# Fitting a helical minibinder to a DUF7480 domain

How can helices grip a row of beta strands where greasy, polar and charged side chains lie side by side? That is the problem posed by this site on a DUF7480 domain-containing protein: covering nonpolar surface is generally favorable, but polar groups buried along with it need new partners. All structures and binding effects described here are computed predictions, not laboratory measurements.

Target sequence: MKNKILLGVVFLLTGCPGPGDRMVGRVSTTAFLKDNRVCVVSPLEPQESITAIQINSDKSDSFHRVFDDKPVYVPKGECLPVFGFKFTTGERYYFAYEVQSAKSVSHLVTADFSYPKE

Starting 63-residue binder: SPERERVAEEHLRRARAFFDENNLSPRKRELGILFFLNLHDYFGPEGYTAERLDAILREIAAA

Modelled complex:
């Protein structure tokens, strides 16, 4: 017991929690302007659906919505909903969608988008 | 960096206090942490102010 064990104290770092240390699964996608509407391209697989959205700008504009009771599936390549959020030209926006899956833990789909000036 | 970690911990503590004061459901607390961590990764401590945190937390509570 009192041998050489003293220095083997690896930080038994179980737990973690400073916000910068979390691993949240993320899938990046693209966003672009299509017919005067912002399109966030769905990367969803058939068993996946979105249950919440976050939109934030570099300024103070923000939007959050939770829809656990009506999860949304959008086929890969089509546009994820932005729920009527009003974008301002010349601003940069950050999207996150919470994705649930029957097969795996939840993850985020993320994108950022700079709305072009006119 | 230790400074960045300290600021992040302070913001998380503020978020947890807000959840308790407003009696948020477990689901909204989980979502609040998830979206808070996501924004912190984008903006970092210099761009993610206490006022922005409070506004986001109120919006999640109302969602």
């Amino acid at each position: 017991m009192k041998n050489k064990i003293l220095l083997g104290v690896v930080f038994l770092l179980t737990g973690c929690p400073g916000p910068g240390d979390r691993m949240v699964g993320r899938v990046s996608t693209t966003a672009f302007l299509k017919d005067n509407r912002v399109c966030v391209v769905s990367p969803l697989e058939p068993q996946e659906s979105i249950t919440a959205i976050q939109i934030n700008s570099d300024k103070s504009d923000s939007f959050h919505r939770v829809f656990d009771d009506k999860p949304v599936y959008v086929p890969k390549g089509e546009c994820l909903p932005v729920f009527g959020f009003k974008f301002t030209t010349g601003e940069r926006y950050y999207f996150a969608y919470e994705v649930q899956s029957a097969k795996s833990v939840s993850h985020l789909v993320t994108a950022d988008f700079s709305y072009p000036k006119e | 960096s230790p400074e960045r970690e300290r600021v992040a911990e302070e913001h998380l503590r503020r978020a947890r206090a807000f959840f308790d004061e407003n009696n948020l459901s477990p689901r909204k607390r989980e979502l609040g942490i998830l979206f808070f961590l996501n924004l912190h990764d984008y903006f970092g401590p210099e761009g993610y102010t206490a006022e922005r945190l409070d506004a986001i937390l109120r919006e999640i509570a109302a969602a």

Each step applies its swaps to the running best, initially this starting design.

## 1. E9Q/F35H/L37F

On binder helix 2, Phe35 nestles among target Ala52, Ile53, Gln54, His64 and Ala96, and Leu37 meets target Pro19 and Arg22. Glu9, on helix 1, grazes that proline. What happens when all three change?

Result: The variant scores far below the start, with no reliable binding arrangement predicted. Histidine may be too polar to replace phenylalanine, though the swaps cannot be separated.

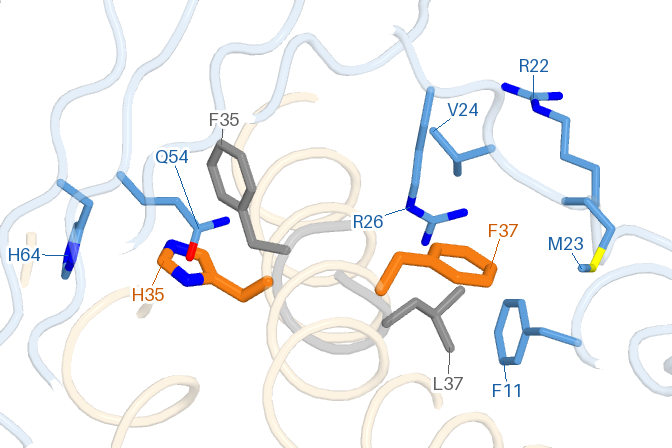
F35H/L37F near target Arg22, Gln54 and His64, with old side chains gray, new ones orange and target residues blue. Only one of the repeated predictions is pictured each time, with dashes for its possible hydrogen bonds; the text goes by what most predictions agree on, which may be fewer bonds.

## 2. F35N/L37A

How do smaller side chains fare where binder Phe35 covers the target's Ala52 patch and Leu37 meets target Pro19 and Arg22?

Result: This is a much poorer predicted binder, and its placement is uncertain. Both swaps remove nonpolar surface, a plausible cause.

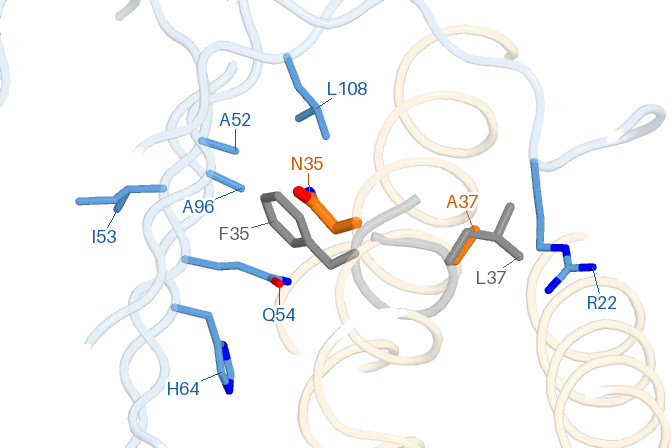
F35N/L37A beside target Arg22, Ala52 and His64.

## 3. D41E/R52N

Binder Asp41, on helix 2, forms a salt bridge with target Arg26. Arg52, on helix 3, hydrogen-bonds to the target backbone from Ser57 to Lys59. What follows from lengthening one and shortening the other?

Result: The pair is computed to be favorable and becomes the running best. Binder Glu41 keeps the bridge, Asn52 only brushes target Ser60, and binder Ile56 leaves target His64. These contacts do not explain the gain.

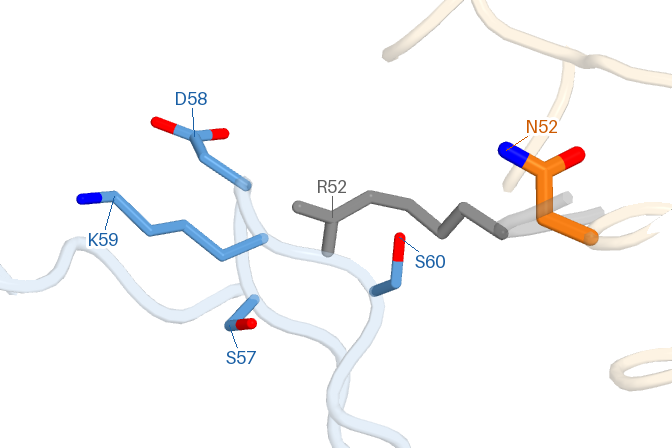
R52N beside target Ser57, Asp58, Lys59 and Ser60.

## 4. S1D/L34K

Binder Leu34, on helix 2, rests against target Val24 and Leu108, while the binder's terminal Ser1 has no lasting partner. What does adding charges here do?

Result: The design scores below the running best. Neither new residue holds a contact, and the binder shifts, breaking its Arg27 salt bridge to target Glu98. Lysine probably suits the greasy patch less well, though it is not tested alone.

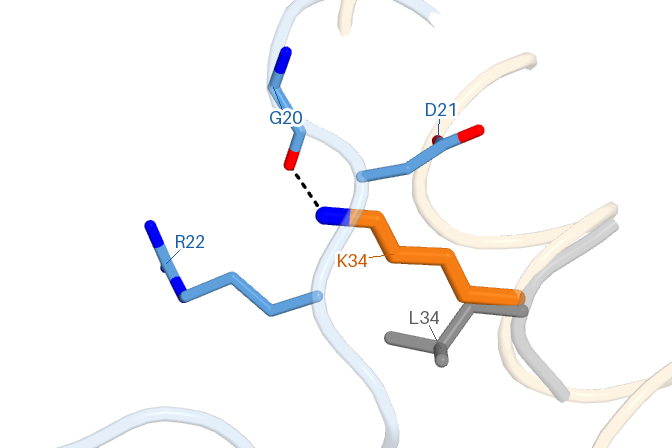
L34K near target Gly20, Asp21 and Arg22, with the old binder overlaid on the new pose.

## 5. L34M/N38F/H40F

Along binder helix 2, Leu34 and Asn38 share target Leu108, and His40 lacks a stable contact. Asn38 also hydrogen-bonds to target Arg26 and Gln54. What if this stretch becomes more hydrophobic?

Result: A poorer predicted binder emerges. In a shifted pose, Met34 keeps only target Leu108, while Phe38 lies against target Tyr94, Phe95, Ala96 and Thr110. The added packing may not repay the lost hydrogen bonds.

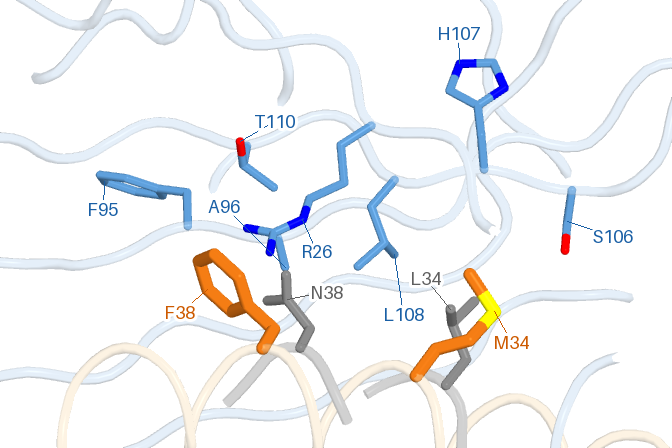
L34M/N38F among target Arg26, Phe95, Ala96 and Leu108.

## 6. N52E/E59Y

On binder helix 3, Asn52 skims target Ser60, and Glu59 hydrogen-bonds to target Ser62 and the backbone of Phe63 and His64. How do an acid and an aromatic ring compare?

Result: They are computed to be strongly unfavorable, leaving no dependable pose. Tyrosine may be too bulky for this strand, but the new acid could also contribute.

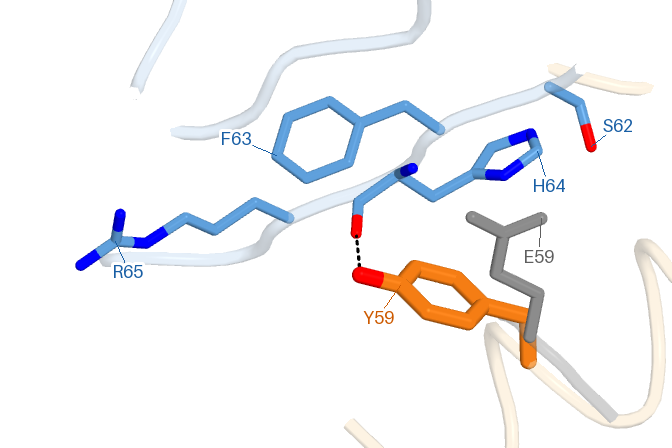
E59Y alongside target Ser62, Phe63, His64 and Arg65.

## 7. F35Y/L39A

Binder Phe35 contacts target Ala52, Ile53, Gln54 and His64. One turn along, Leu39 touches target Gln54 and Asn56. What comes of adding a hydroxyl to the first and trimming the second?

Result: The variant scores far below the running best and cannot be placed with confidence. Burying an unpaired hydroxyl could be costly, although the two swaps are confounded.

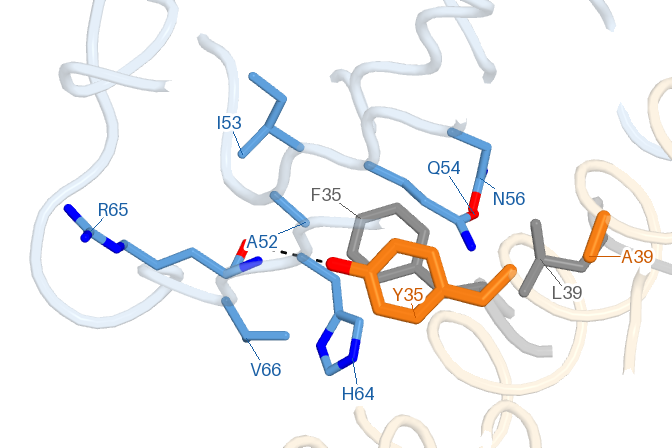
F35Y/L39A near target Ala52, Gln54, Asn56 and His64.

## 8. Y42H/E59S

Tyr42, on binder helix 2, leans on target Tyr94, while binder Glu59 lies along target Ser62 to His64. What do smaller polar residues do here?

Result: This better predicted binder becomes the running best. His42 retains target Tyr94 and adds a hydrogen bond to target Asp112, while Ser59 bonds to target His64. Binder Leu39 also reaches the tyrosine. Better-matched polar partners may account for the joint gain.

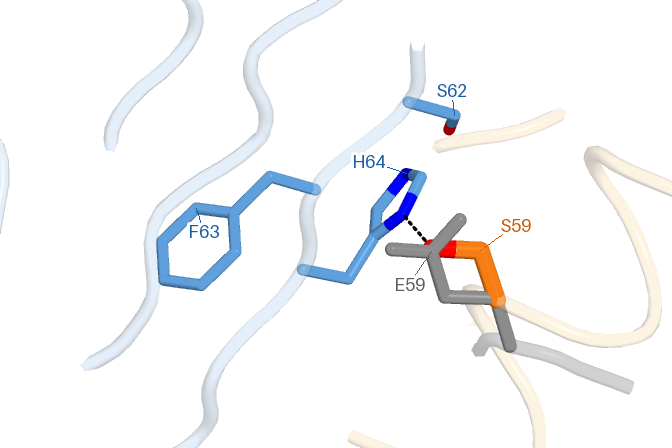
E59S beside target Ser62, Phe63 and His64.

## 9. F35H/H42W/S59N

Binder Phe35 covers the target's Ala52 patch, His42 engages target Tyr94 and Asp112, and Ser59 bonds to target His64. How does changing all three turn out?

Result: The combination is computed to be highly unfavorable, and no trustworthy complex appears. A more polar ring at 35 and a larger one at 42 could each disturb the fit.

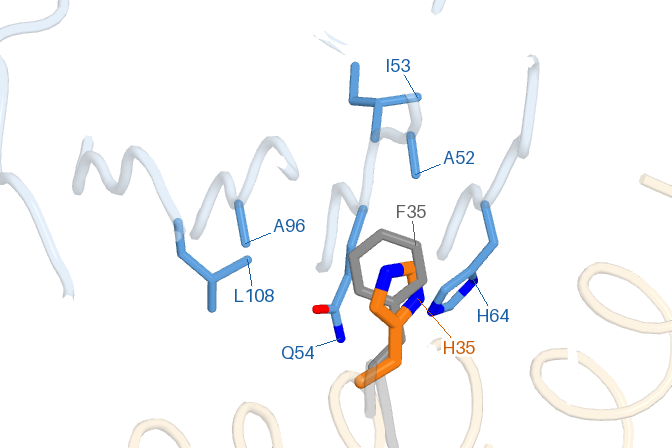
F35H among target Ala52, Gln54, His64 and Ala96.

## 10. E5F/F35S/I60N

Binder Phe35 and helix 3's Ile60 both press on target His64, while helix 1's Glu5 grazes target Phe11. What if the first two turn polar and the last aromatic?

Result: Predicted binding is far poorer, without a well-defined pose. Lost nonpolar packing around target His64 is a reasonable explanation.

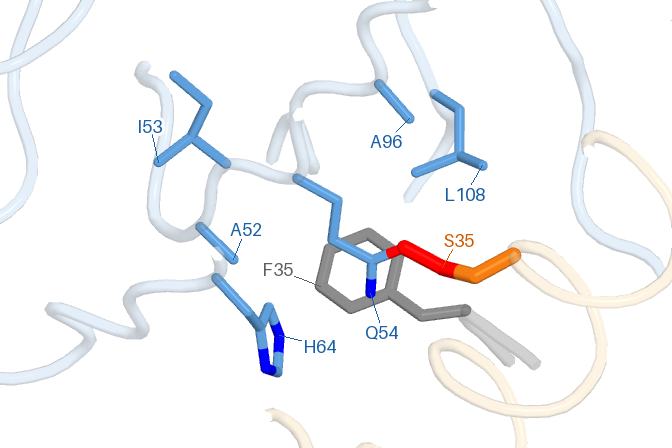
F35S near target Ala52, Ile53, Gln54 and His64.

## 11. L34Q/F35N

Binder Leu34 covers target Val24 and Leu108, next to Phe35 on the target's Ala52 patch. How do two amides fare in their place?

Result: They score far below the running best. The binder moves, with Gln34 bonding to the backbone of target Arg22 and Val24, and Asn35 touching only target Gln54. New hydrogen bonds apparently cannot replace the buried hydrophobic surface.

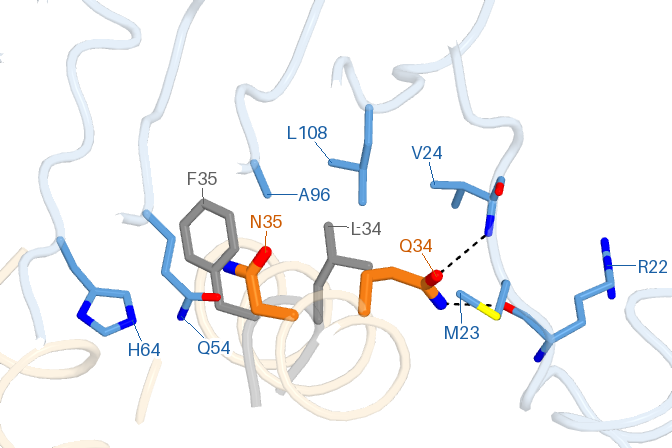
L34Q/F35N near target Arg22, Val24 and Gln54.

## 12. N38D/I60L

Binder Asn38 hydrogen-bonds to target Arg26, Gln54 and Tyr94, and binder Ile60 sits against target His64. What do two swaps of similar size change?

Result: The design scores above the running best and replaces it. In an adjusted pose, Asp38 forms a salt bridge with target Arg26 and still bonds to target Tyr94, while Leu60 stays on target His64. Charge pairing plausibly helps, though neither swap is isolated.

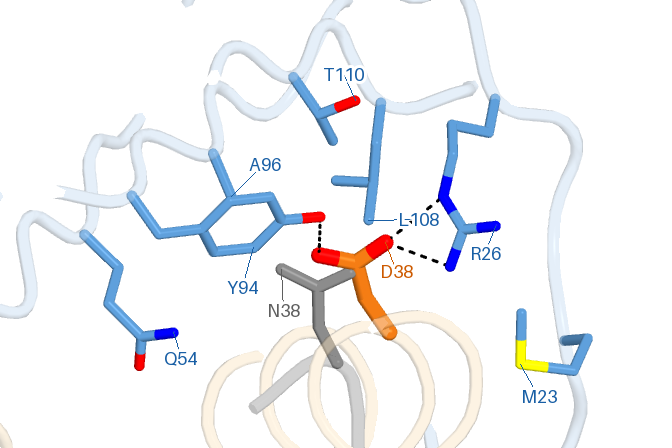
N38D among target Arg26, Gln54, Tyr94 and Leu108.

## 13. R27T/I33N/H42N

On binder helix 2, Arg27 pairs with target Asp68 and Glu98, Ile33 meets target Gly20 and Asp21, and His42 engages target Tyr94 and Asp112. What happens with small, neutral polar replacements?

Result: The set is computed to be very unfavorable, with no convincing placement. Threonine cannot form salt bridges, and the asparagines probably offer less packing.

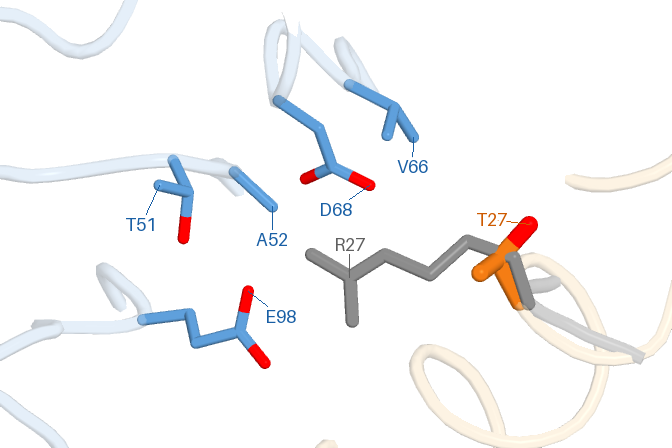
R27T near target Val66, Asp68 and Glu98, with the variant overlaid on the earlier pose.

## 14. I33F/L39P

Binder Ile33 touches target Gly20 and Asp21, and Leu39 now rests on target Tyr94. How do phenylalanine and proline fare within helix 2?

Result: The variant is a far poorer predicted binder. Neither new residue keeps a contact, and a shift brings binder Glu30 near the like-charged target Glu98. Proline, which lacks a backbone NH, may distort the helix.

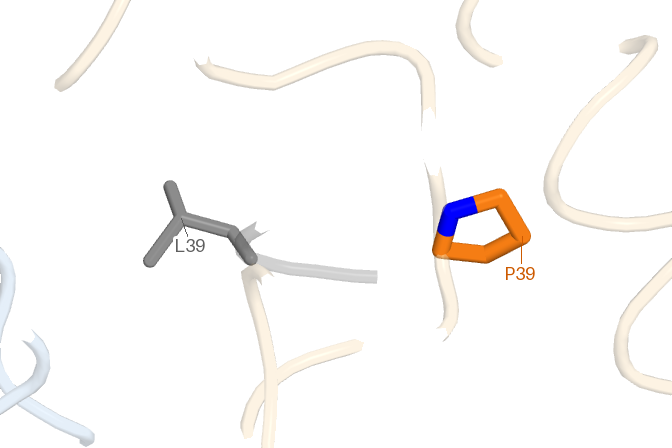
L39P, with the old binder overlaid on the new pose and no target residue near enough to draw.

## 15. E30I/S59Y/L60N

Binder Ser59 hydrogen-bonds along target Ser62 to His64, Leu60 abuts that histidine, and helix 2's Glu30 brushes target Gly20. What is the effect of replacing them together?

Result: The design scores far below the running best, and its pose is unresolved. Tyrosine at 59 and asparagine at 60 echo steps 6 and 10, suggesting crowding and lost packing.

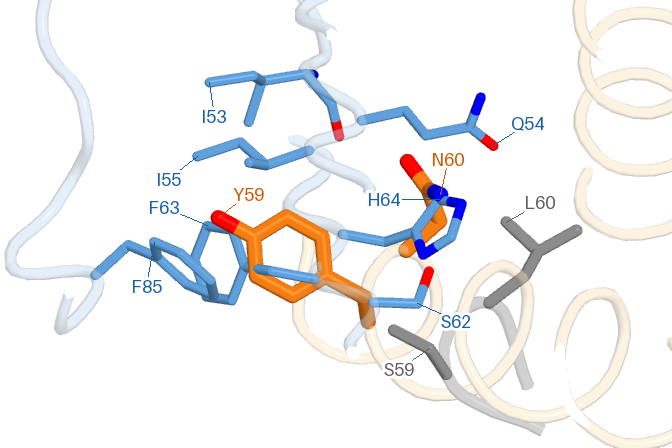
S59Y/L60N near target Ser62, Phe63 and His64, with the variant overlaid on the earlier pose.

## 16. L39A/N52R/I56N

Binder Leu39 contacts target Tyr94. On binder helix 3, Asn52 bonds to target Ser60 and Ile56 lies against target Asn56. What follows from trimming the first, restoring arginine and making the last polar?

Result: The trio is computed to be favorable and is kept. Binder Asn56 hydrogen-bonds to target Asn56 and Ser62 and touches target His64. Binder Arg52 bonds to the backbone of target Ser57, while Ala39 makes only glancing contacts. The added hydrogen bonds may suit this polar region.

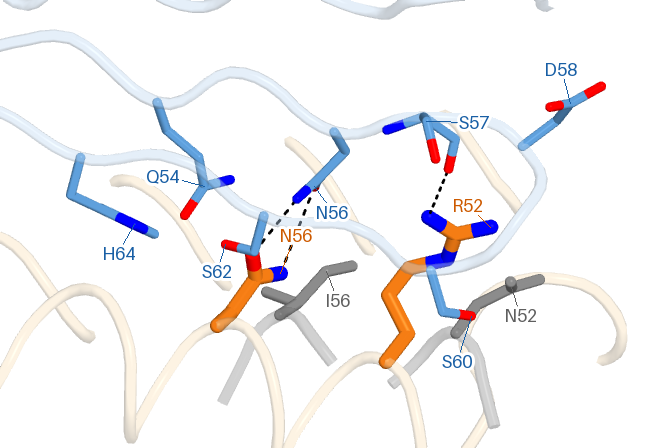
N52R/I56N near target Asn56, Ser57, Ser60 and Ser62.

## Which design ranks highest?

The design from step 16 is the best overall and a far better predicted binder than the start. It carries N38D/L39A/D41E/Y42H/I56N/E59S/I60L, with binder position 52 back at arginine.

Final sequence: SPERERVAEEHLRRARAFFDENNLSPRKRELGILFFLDAHEHFGPEGYTAERLDANLRSLAAA

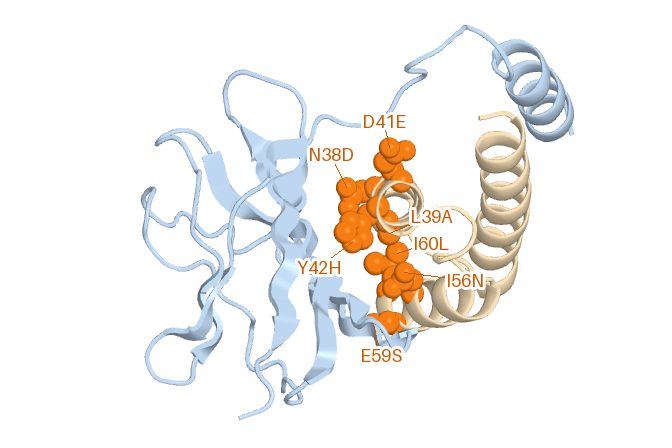
The final complex, with the target pale blue, the binder pale orange and side chains that differ from the start as orange spheres.

## What does this target want from a binder?

The predictions favor a hydrophobic center on binder helix 2: Leu31 against target Ala52 and Val66, Leu34 against target Val24 and Leu108, and Phe35 among target Ala52, His64 and Ala96. Every variant lacking Phe35 scores far lower, although each carries other swaps.

Around that center, they favor matched polar partners: binder Arg27 for target Asp68 and Glu98, binder Asp38 for target Arg26, and binder His42 for target Tyr94 and Asp112. On helix 3, the preferred combination hydrogen-bonds through Arg52, Asn56 and a small Ser59, with an aliphatic residue at 60 against target His64.

With the caveat that swaps always come in groups, the predictions argue against polar replacements at binder positions 34, 35 and 60, large rings at 38 and 59, losing the charge at 27, and proline within helix 2.